The target is a bacterial heavy-metal-associated domain-containing protein.

Target sequence: MKKNLLILILFFSSVFSQDSNLEVEKDQLVVEVSGMVCAMCAFGIQEGLSELSFLNEKAYKDDGINIDLDTQMIYIPIDLSKKIDEWEAIQIINDAGYDTVAIYTNFDGNKIEKKTIPKLVG

Starting nanobody, numbered sequentially along the chain: QVQLQESGGGLVQAGGSLRLSCAASGSIDSSYFMGWYRQAPGKQRELVAVIFRGDTIYADSVKGRFTISRDNAKNTVYLQMDSLRPEDTAVYYCNANKLTRDPERYWGQGTQVTVSS

This is the structural model for those sequences.
Amino acid sequence: MKKNLLILILFFSSVFSQDSNLEVEKDQLVVEVSGMVCAMCAFGIQEGLSELSFLNEKAYKDDGINIDLDTQMIYIPIDLSKKIDEWEAIQIINDAGYDTVAIYTNFDGNKIEKKTIPKLVG
Amino acid sequence: QVQLQESGGGLVQAGGSLRLSCAASGSIDSSYFMGWYRQAPGKQRELVAVIFRGDTIYADSVKGRFTISRDNAKNTVYLQMDSLRPEDTAVYYCNANKLTRDPERYWGQGTQVTVSS
Repeated sequence: MKKNLLILILFFSSVFSQDSNLEVEKDQLVVEVSGMVCAMCAFGIQEGLSELSFLNEKAYKDDGINIDLDTQMIYIPIDLSKKIDEWEAIQIINDAGYDTVAIYTNFDGNKIEKKTIPKLVG
Repeated sequence: QVQLQESGGGLVQAGGSLRLSCAASGSIDSSYFMGWYRQAPGKQRELVAVIFRGDTIYADSVKGRFTISRDNAKNTVYLQMDSLRPEDTAVYYCNANKLTRDPERYWGQGTQVTVSS
């Protein structure tokens, strides 16, 4: 199977990700969203994401899910020993009323991969 | 050094009330979400209530029974817990959380609340 590697860098859709110095840790799922300008709404998304099946529970308990309202980025600590279902995170964000623009990963630790998410996915 | 100190926990009969306090020291200001989480034996820590600049969110299980409030002059957050039930038994943790590019998250050591039936 290999639905795969072509998702990488095919797109340039980087409106809020003009900051190409984005750092993504291998145990991190980074999600770019749009319209996340309310601090309490961002907190609600954070708490919704705390129920992810692949969440790194120790990291979440210690540091939480980092949300940067200025860059519209959500930094989710993930447990690499579990199946990483990126669509689970997208669904939570969409259910909260926000669009997911892109997902960034670095599972091998050597290369940041970007998946651009079409609007109204779900 | 930022520290969060909880107080006000204890043993109470079902239907009773308790008021928890969390005194914050250091640089905790209005840019932080402050709130209460709880962890019952054998369960994961869960959100109870959070307050940010007057806005509040409550867990569904405590809506209408618990009230969070914040006194910025005393740098203290309170949780008024009314109509307590045995299932509210848990260690209650104060939390301060700053959602920024340089995030900060702090926890208190916890205060036990035990609701007897």

All structures and binding changes here are computed predictions, not laboratory measurements.

The first trial pairs L99Y with R105Q in CDR3, and the predicted effect is weaker binding. The binder's Leu99 rests on the target's helical Ala42 and Phe43, while its Arg105 lies along the target's Asp63 and Gly64. The variant cannot be placed reliably, so either added bulk or lost charge could be responsible. The starting design remains the baseline.

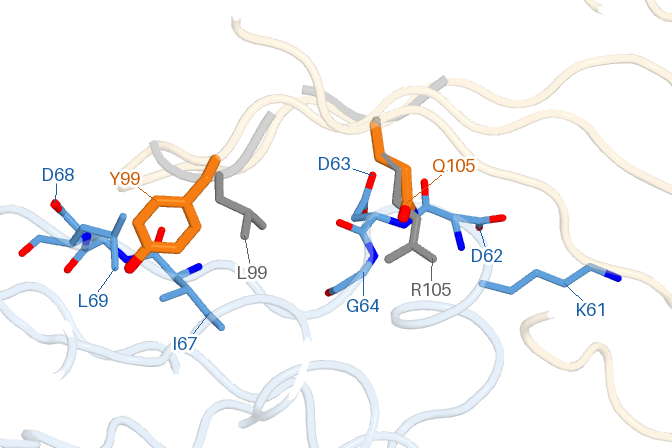
L99Y and R105Q overlaid on the earlier pose near target Asp63, Gly64 and Ile67, with old side chains gray, new ones orange and target residues blue. Only one of the repeated predictions is pictured each time, with dashes for its possible hydrogen bonds; the text counts only contacts that most of the models share.

Next come N97Q and L99I, which the model says likely enhance binding. The longer Gln97 keeps the hydrogen bond to the target's Gln46 and also reaches its Phe43. Ile99 stays on Phe43 but trades the target's Ala42 for Ile67, on a strand. Better hydrophobic packing may explain the gain, though neither swap can claim it alone. Both enter the baseline.

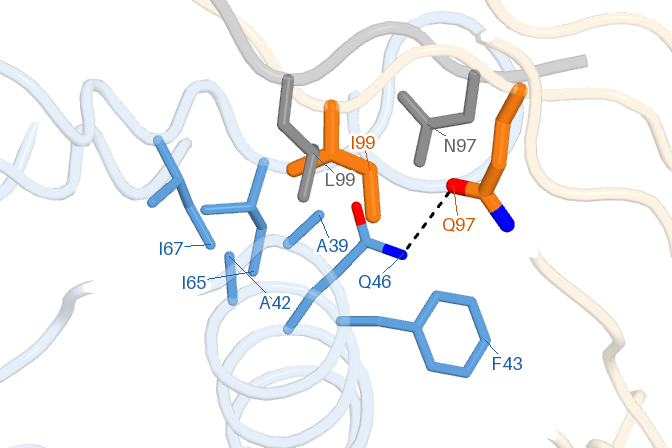
N97Q and L99I with target Ala42, Phe43, Gln46 and Ile67.

With F33I and I99L, the predicted effect is strongly detrimental. The binder's Phe33, in CDR1, covers the target's Ala39, Met40 and Phe43, which a smaller isoleucine may not span, and leucine undoes the recent change at 99. No dependable pose emerges to separate these possibilities, and both swaps are dropped.

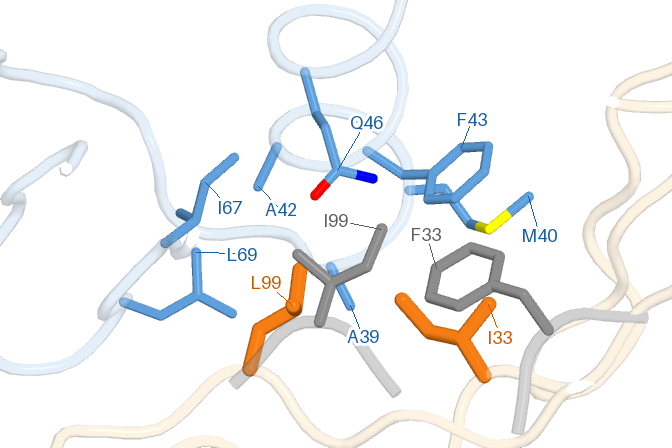
F33I and I99L with target Ala39, Met40, Phe43 and Ile67.

The R105Y variant is, all told, predicted to bind far more weakly. The baseline's Arg105 hydrogen-bonds to the target's Tyr60 and runs along Asp62, Asp63 and Gly64. Tyrosine leaves the pose uncertain, but a rigid, neutral ring seems a poor substitute for a flexible cation beside that acidic stretch. Arginine stays.

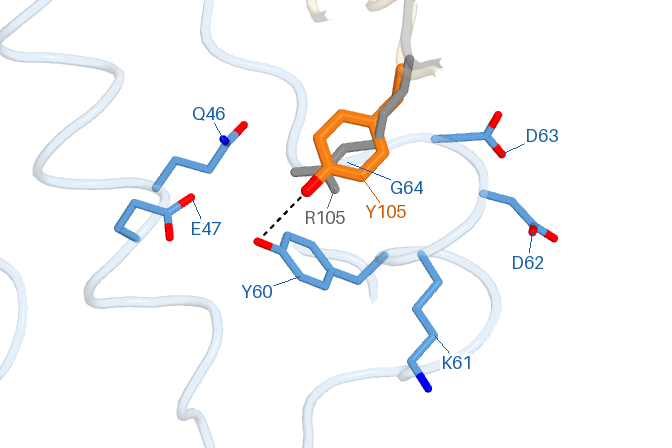
R105Y with target Tyr60, Asp62, Asp63 and Gly64.

If I99L and P103N are engineered in, the target is expected to find a much looser partner. They replace the isoleucine against the target's Phe43 and Ile67 and the CDR3 proline against its Asn66. Altered branching or a more flexible loop could be the cause, but the model offers no trustworthy arrangement to inspect. The baseline stands.

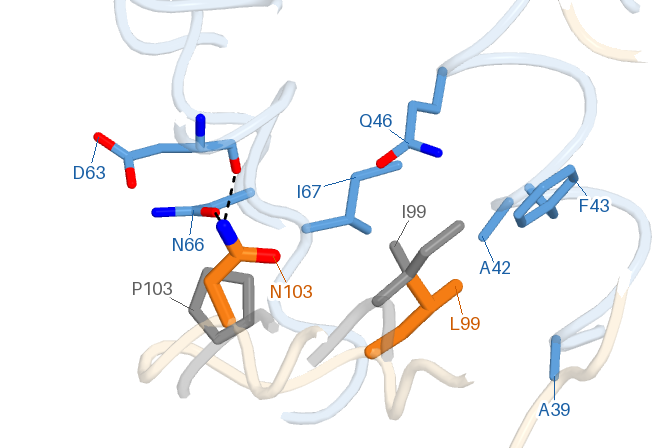
I99L and P103N with target Phe43, Asn66 and Ile67.

For F33L with I57M, note a drop in predicted affinity. Leu33 still meets the target's Met40 and Phe43 but misses Ala39, while Met57 in CDR2 keeps isoleucine's partners, Met40 and Phe43. Farther off, the binder's Arg105 loses its hydrogen bond to the target's Tyr60. Reduced coverage of the helix is a plausible cause, and neither swap is kept.

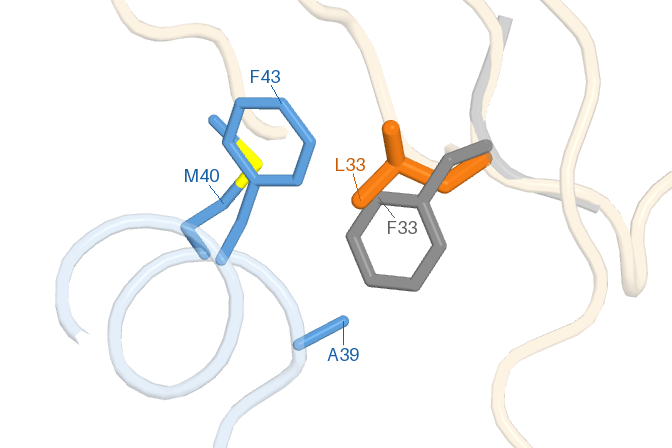
F33L near target Ala39, Met40 and Phe43, with the old binder overlaid on the new pose.

The expected effect of F52Y and I99E is that binding gets much weaker. The binder's Phe52, in CDR2, sits on the target's Ala39, and its Ile99 on Phe43 and Ile67. Both swaps bring polar groups to nonpolar contacts, and burying glutamate should be especially costly, although no reliable pose supports that inference. Both are discarded.

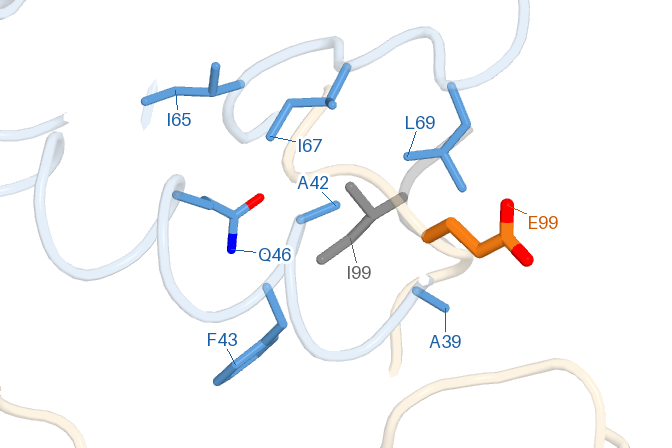
I99E overlaid on the earlier pose near target Ala42, Phe43 and Ile67.

According to the model, F33W with T56A likely diminishes binding sharply. The binder's Thr56, in CDR2, only grazes the target's Met40, whereas Phe33 lies squarely on the helix. I suspect the tryptophan is too large, but the swaps come together and the complex is unresolved. The baseline is unchanged.

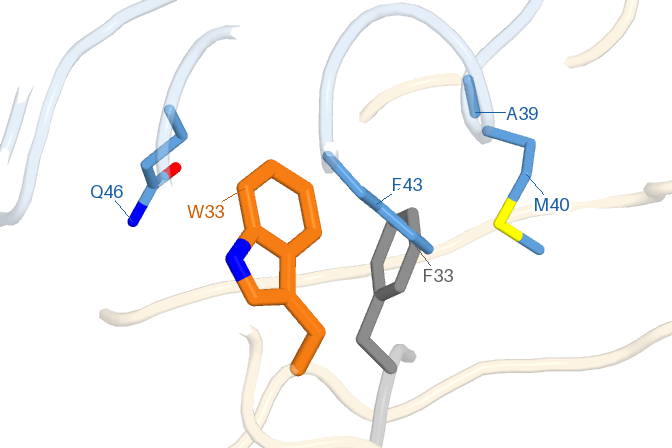
F33W with target Ala39, Met40 and Phe43.

The computed effect of I57A alone is detrimental. Ile57 touches both Met40 and Phe43 of the target, and alanine reaches only Met40. The binder shifts, and its framework Trp107 loses a hydrogen bond to the backbone of the target's Lys61. Isoleucine's bulk apparently helps seat the nanobody, and it stays.

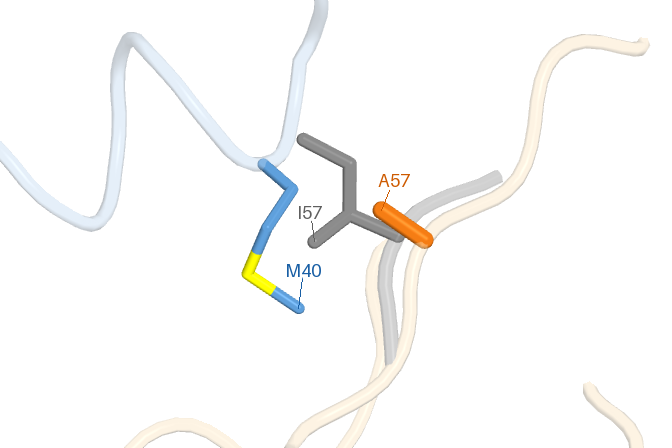
I57A near target Met40, with the old binder overlaid on the new pose.

Taken together, T56Y and P103N give a variant predicted to bind more strongly. Tyr56, like threonine, merely brushes the target's Met40. Asn103 keeps proline's packing on the target's Asn66 and adds hydrogen bonds to that residue and to the backbone of Asp63 and Ile65. Those bonds are the likelier source of the gain, and they cast suspicion on leucine in the earlier I99L and P103N pair. Both swaps join the baseline.

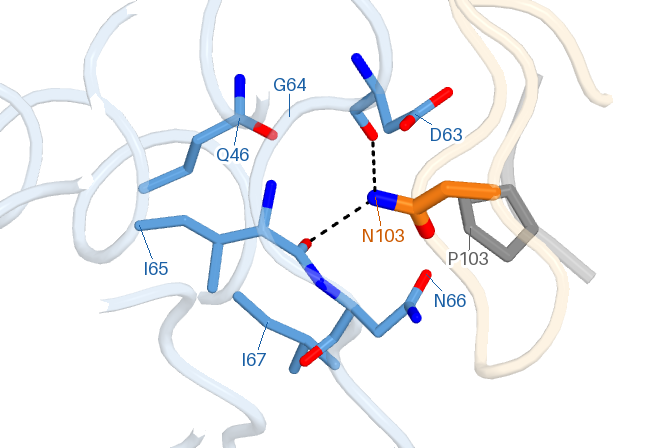
P103N with target Asp63, Ile65 and Asn66.

With R105S built in, the target should find a far looser partner, by the model's estimate. In this baseline Arg105 makes a salt bridge to the target's Glu47, hydrogen-bonds to Tyr60 and lines Asp62 through Gly64. The serine variant has no credible pose. Like glutamine and tyrosine, serine lacks the positive charge, which is probably the common problem, so arginine remains.

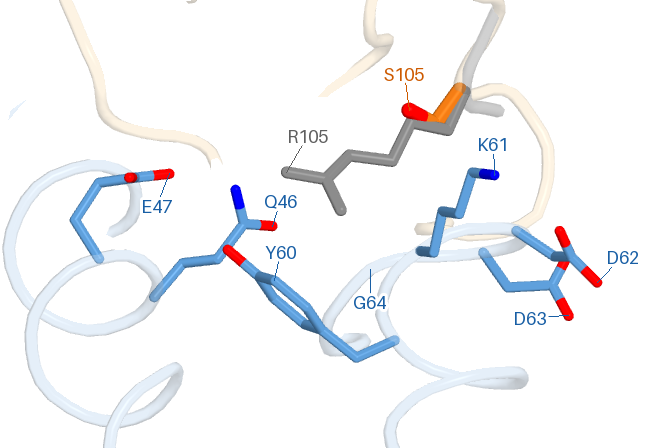
R105S overlaid on the earlier pose near target Glu47, Tyr60, Asp62 and Asp63.

Turning to D55T and I99R, predicted affinity falls steeply. The binder's Asp55, in CDR2, leans on the target's Met40, and Ile99 now contacts its Phe43, Gln46 and Ile67. A long, charged arginine seems ill suited to that largely nonpolar spot, but with no settled pose the threonine cannot be cleared. Neither is retained.

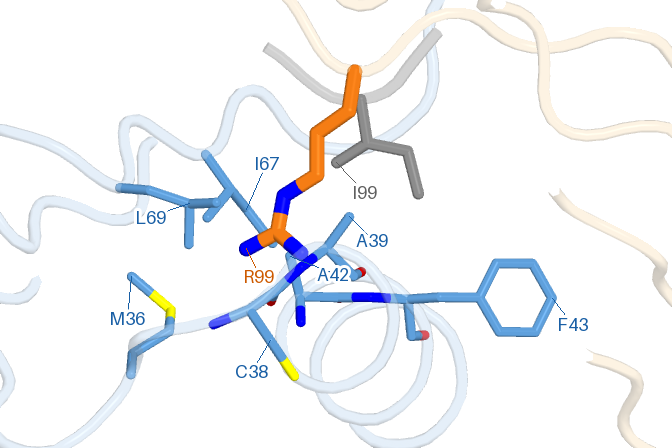
I99R overlaid on the earlier pose near target Ala42, Phe43 and Ile67.

The predicted effect of N103D is much weaker binding. Aspartate is nearly the shape of asparagine, but its side chain cannot donate hydrogen bonds to the backbone carbonyls of the target's Asp63 and Ile65, and it brings negative charge to an acidic loop. That is a chemical inference, since the variant finds no convincing placement. Asn103 stays.

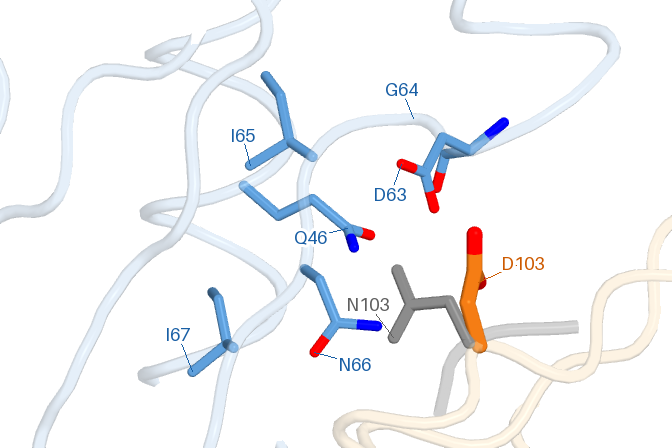
N103D with target Asp63, Ile65 and Asn66.

From what the model says, Q97Y with N103Y likely reduces binding greatly. Large rings replace the amides that hydrogen-bond to the target's Gln46 and to its Asp63 to Asn66 segment. They may not fit there, though the pose is too uncertain to tell. The baseline holds.

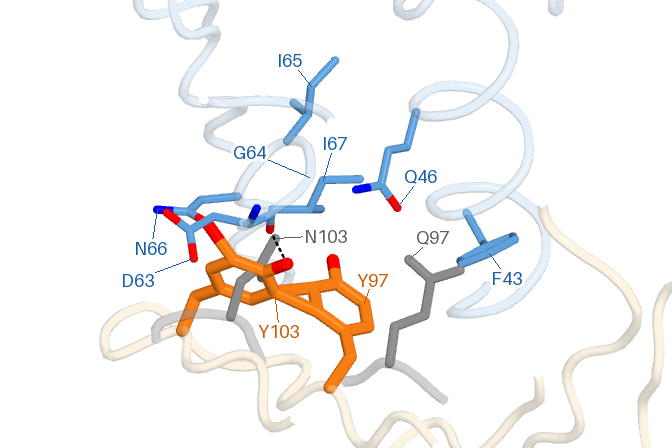
Q97Y and N103Y with target Gln46, Asp63, Ile65 and Asn66.

At the same positions, Q97R and N103L have a severely detrimental predicted effect. Leucine cannot reproduce asparagine's side-chain hydrogen bonds, and arginine puts extra length and charge opposite the target's Gln46. Again there is no firm pose from which to apportion the loss, and both amides remain.

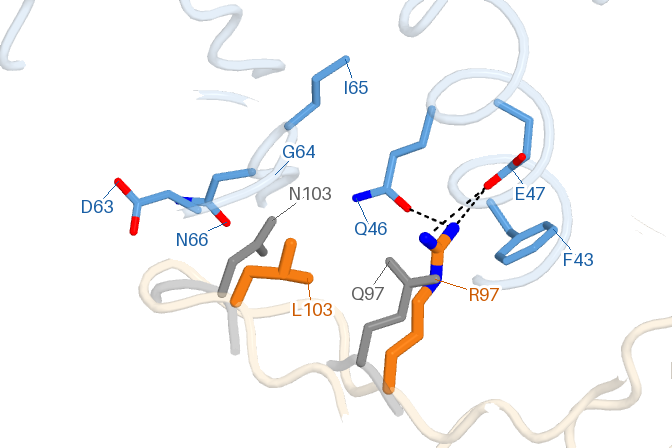
Q97R and N103L with target Gln46, Asp63, Ile65 and Asn66.

All told, the Y56W variant is predicted to bind about as well as the baseline. Either ring only skims the target's Met40, which suggests that this position lies at the rim and gains little from extra bulk. Tyrosine is kept.

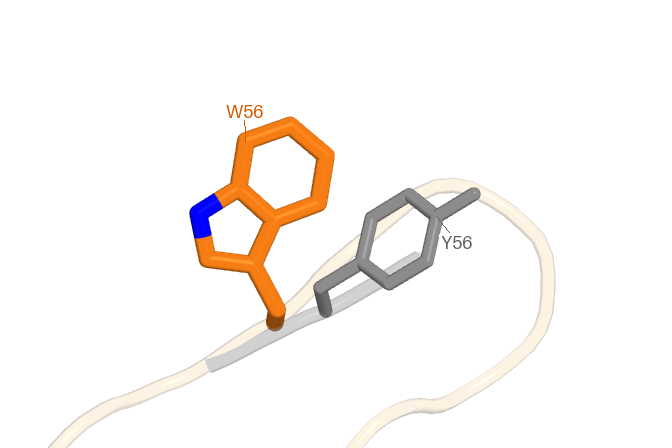
Y56W, with no target residue close enough to be drawn.

If D102F is introduced in CDR3, the target is expected to find a much tighter partner. Asp102 has no consistent contact, and Phe102 just grazes the target's Asn66. The binder's Arg101 gains a hydrogen bond to the target's Tyr75, while Asn103 loses one to Asn66 and Arg105 stops packing on Tyr60. These changes hardly explain so large a gain; removing a negative charge near an acidic surface, or reshaping the loop, may matter more. Phe102 goes into the baseline.

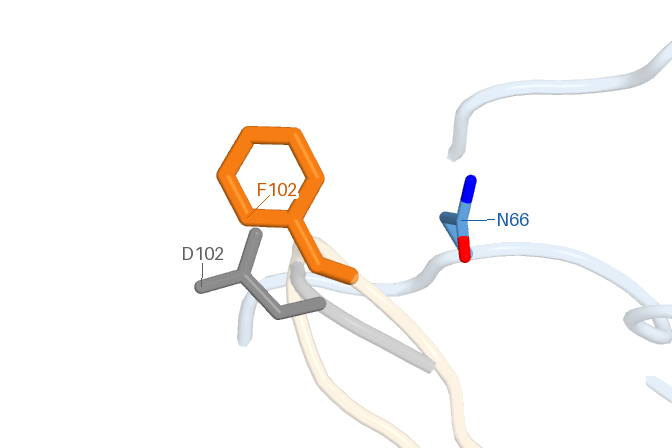
D102F with target Asn66.

As for V50M with Q97H, modelled affinity weakens greatly. Met50 in CDR2 packs against the target's Phe43 as valine does, and His97 keeps the bond to Gln46 while also touching Phe43. The binder's Arg101 and Asn103 gain hydrogen bonds to the target's Asn66, but its Trp107 loses the one to Lys61. Crowding around Phe43 is possible, though the contacts do not account for the loss. Both swaps are dropped.

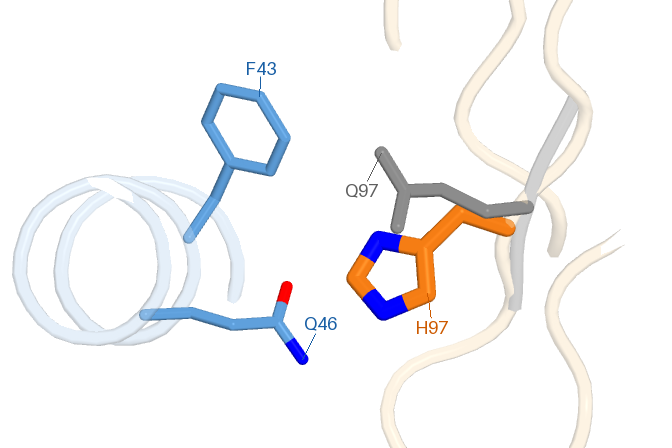
Q97H with target Phe43 and Gln46.

The best design carries T56Y, N97Q, L99I, D102F and P103N. It has a confidently modelled interface and is predicted to bind far better than the start.

Final sequence: QVQLQESGGGLVQAGGSLRLSCAASGSIDSSYFMGWYRQAPGKQRELVAVIFRGDYIYADSVKGRFTISRDNAKNTVYLQMDSLRPEDTAVYYCNAQKITRFNERYWGQGTQVTVSS

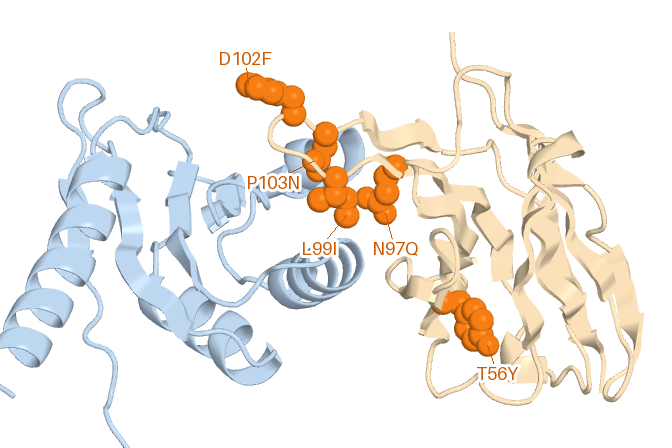
The final complex, with the target pale blue, the binder pale orange and side chains that differ from the start as orange spheres.

The predictions favor a close-fitting hydrophobic cover for the target's Ala39, Met40 and Phe43, supplied by the binder's Phe33, Leu47, Val50, Phe52 and Ile57, with Ile99 bridging from Phe43 to Ile67. Trimming position 57 is unfavorable. So is every variant that resizes Phe33 or puts a charge at 99, although those swaps always come in pairs.

Around that core, the model prefers well-placed polar groups on the binder: Gln97 for the target's Gln46, Tyr37 for Glu47, and the neutral amide of Asn103 for the backbone of Asp63 and Ile65. The binder's Thr100 pairs backbone to backbone with the target's Ile67, and its Arg101 reaches Asp68 and Tyr75. Beside the target's Asp62 and Asp63, the predictions call for the long, positive side chain of Arg105. They accept either tyrosine or tryptophan at 56, strongly prefer phenylalanine to aspartate at 102, and argue against negative charge at 102 or 103, near the target's acidic loop.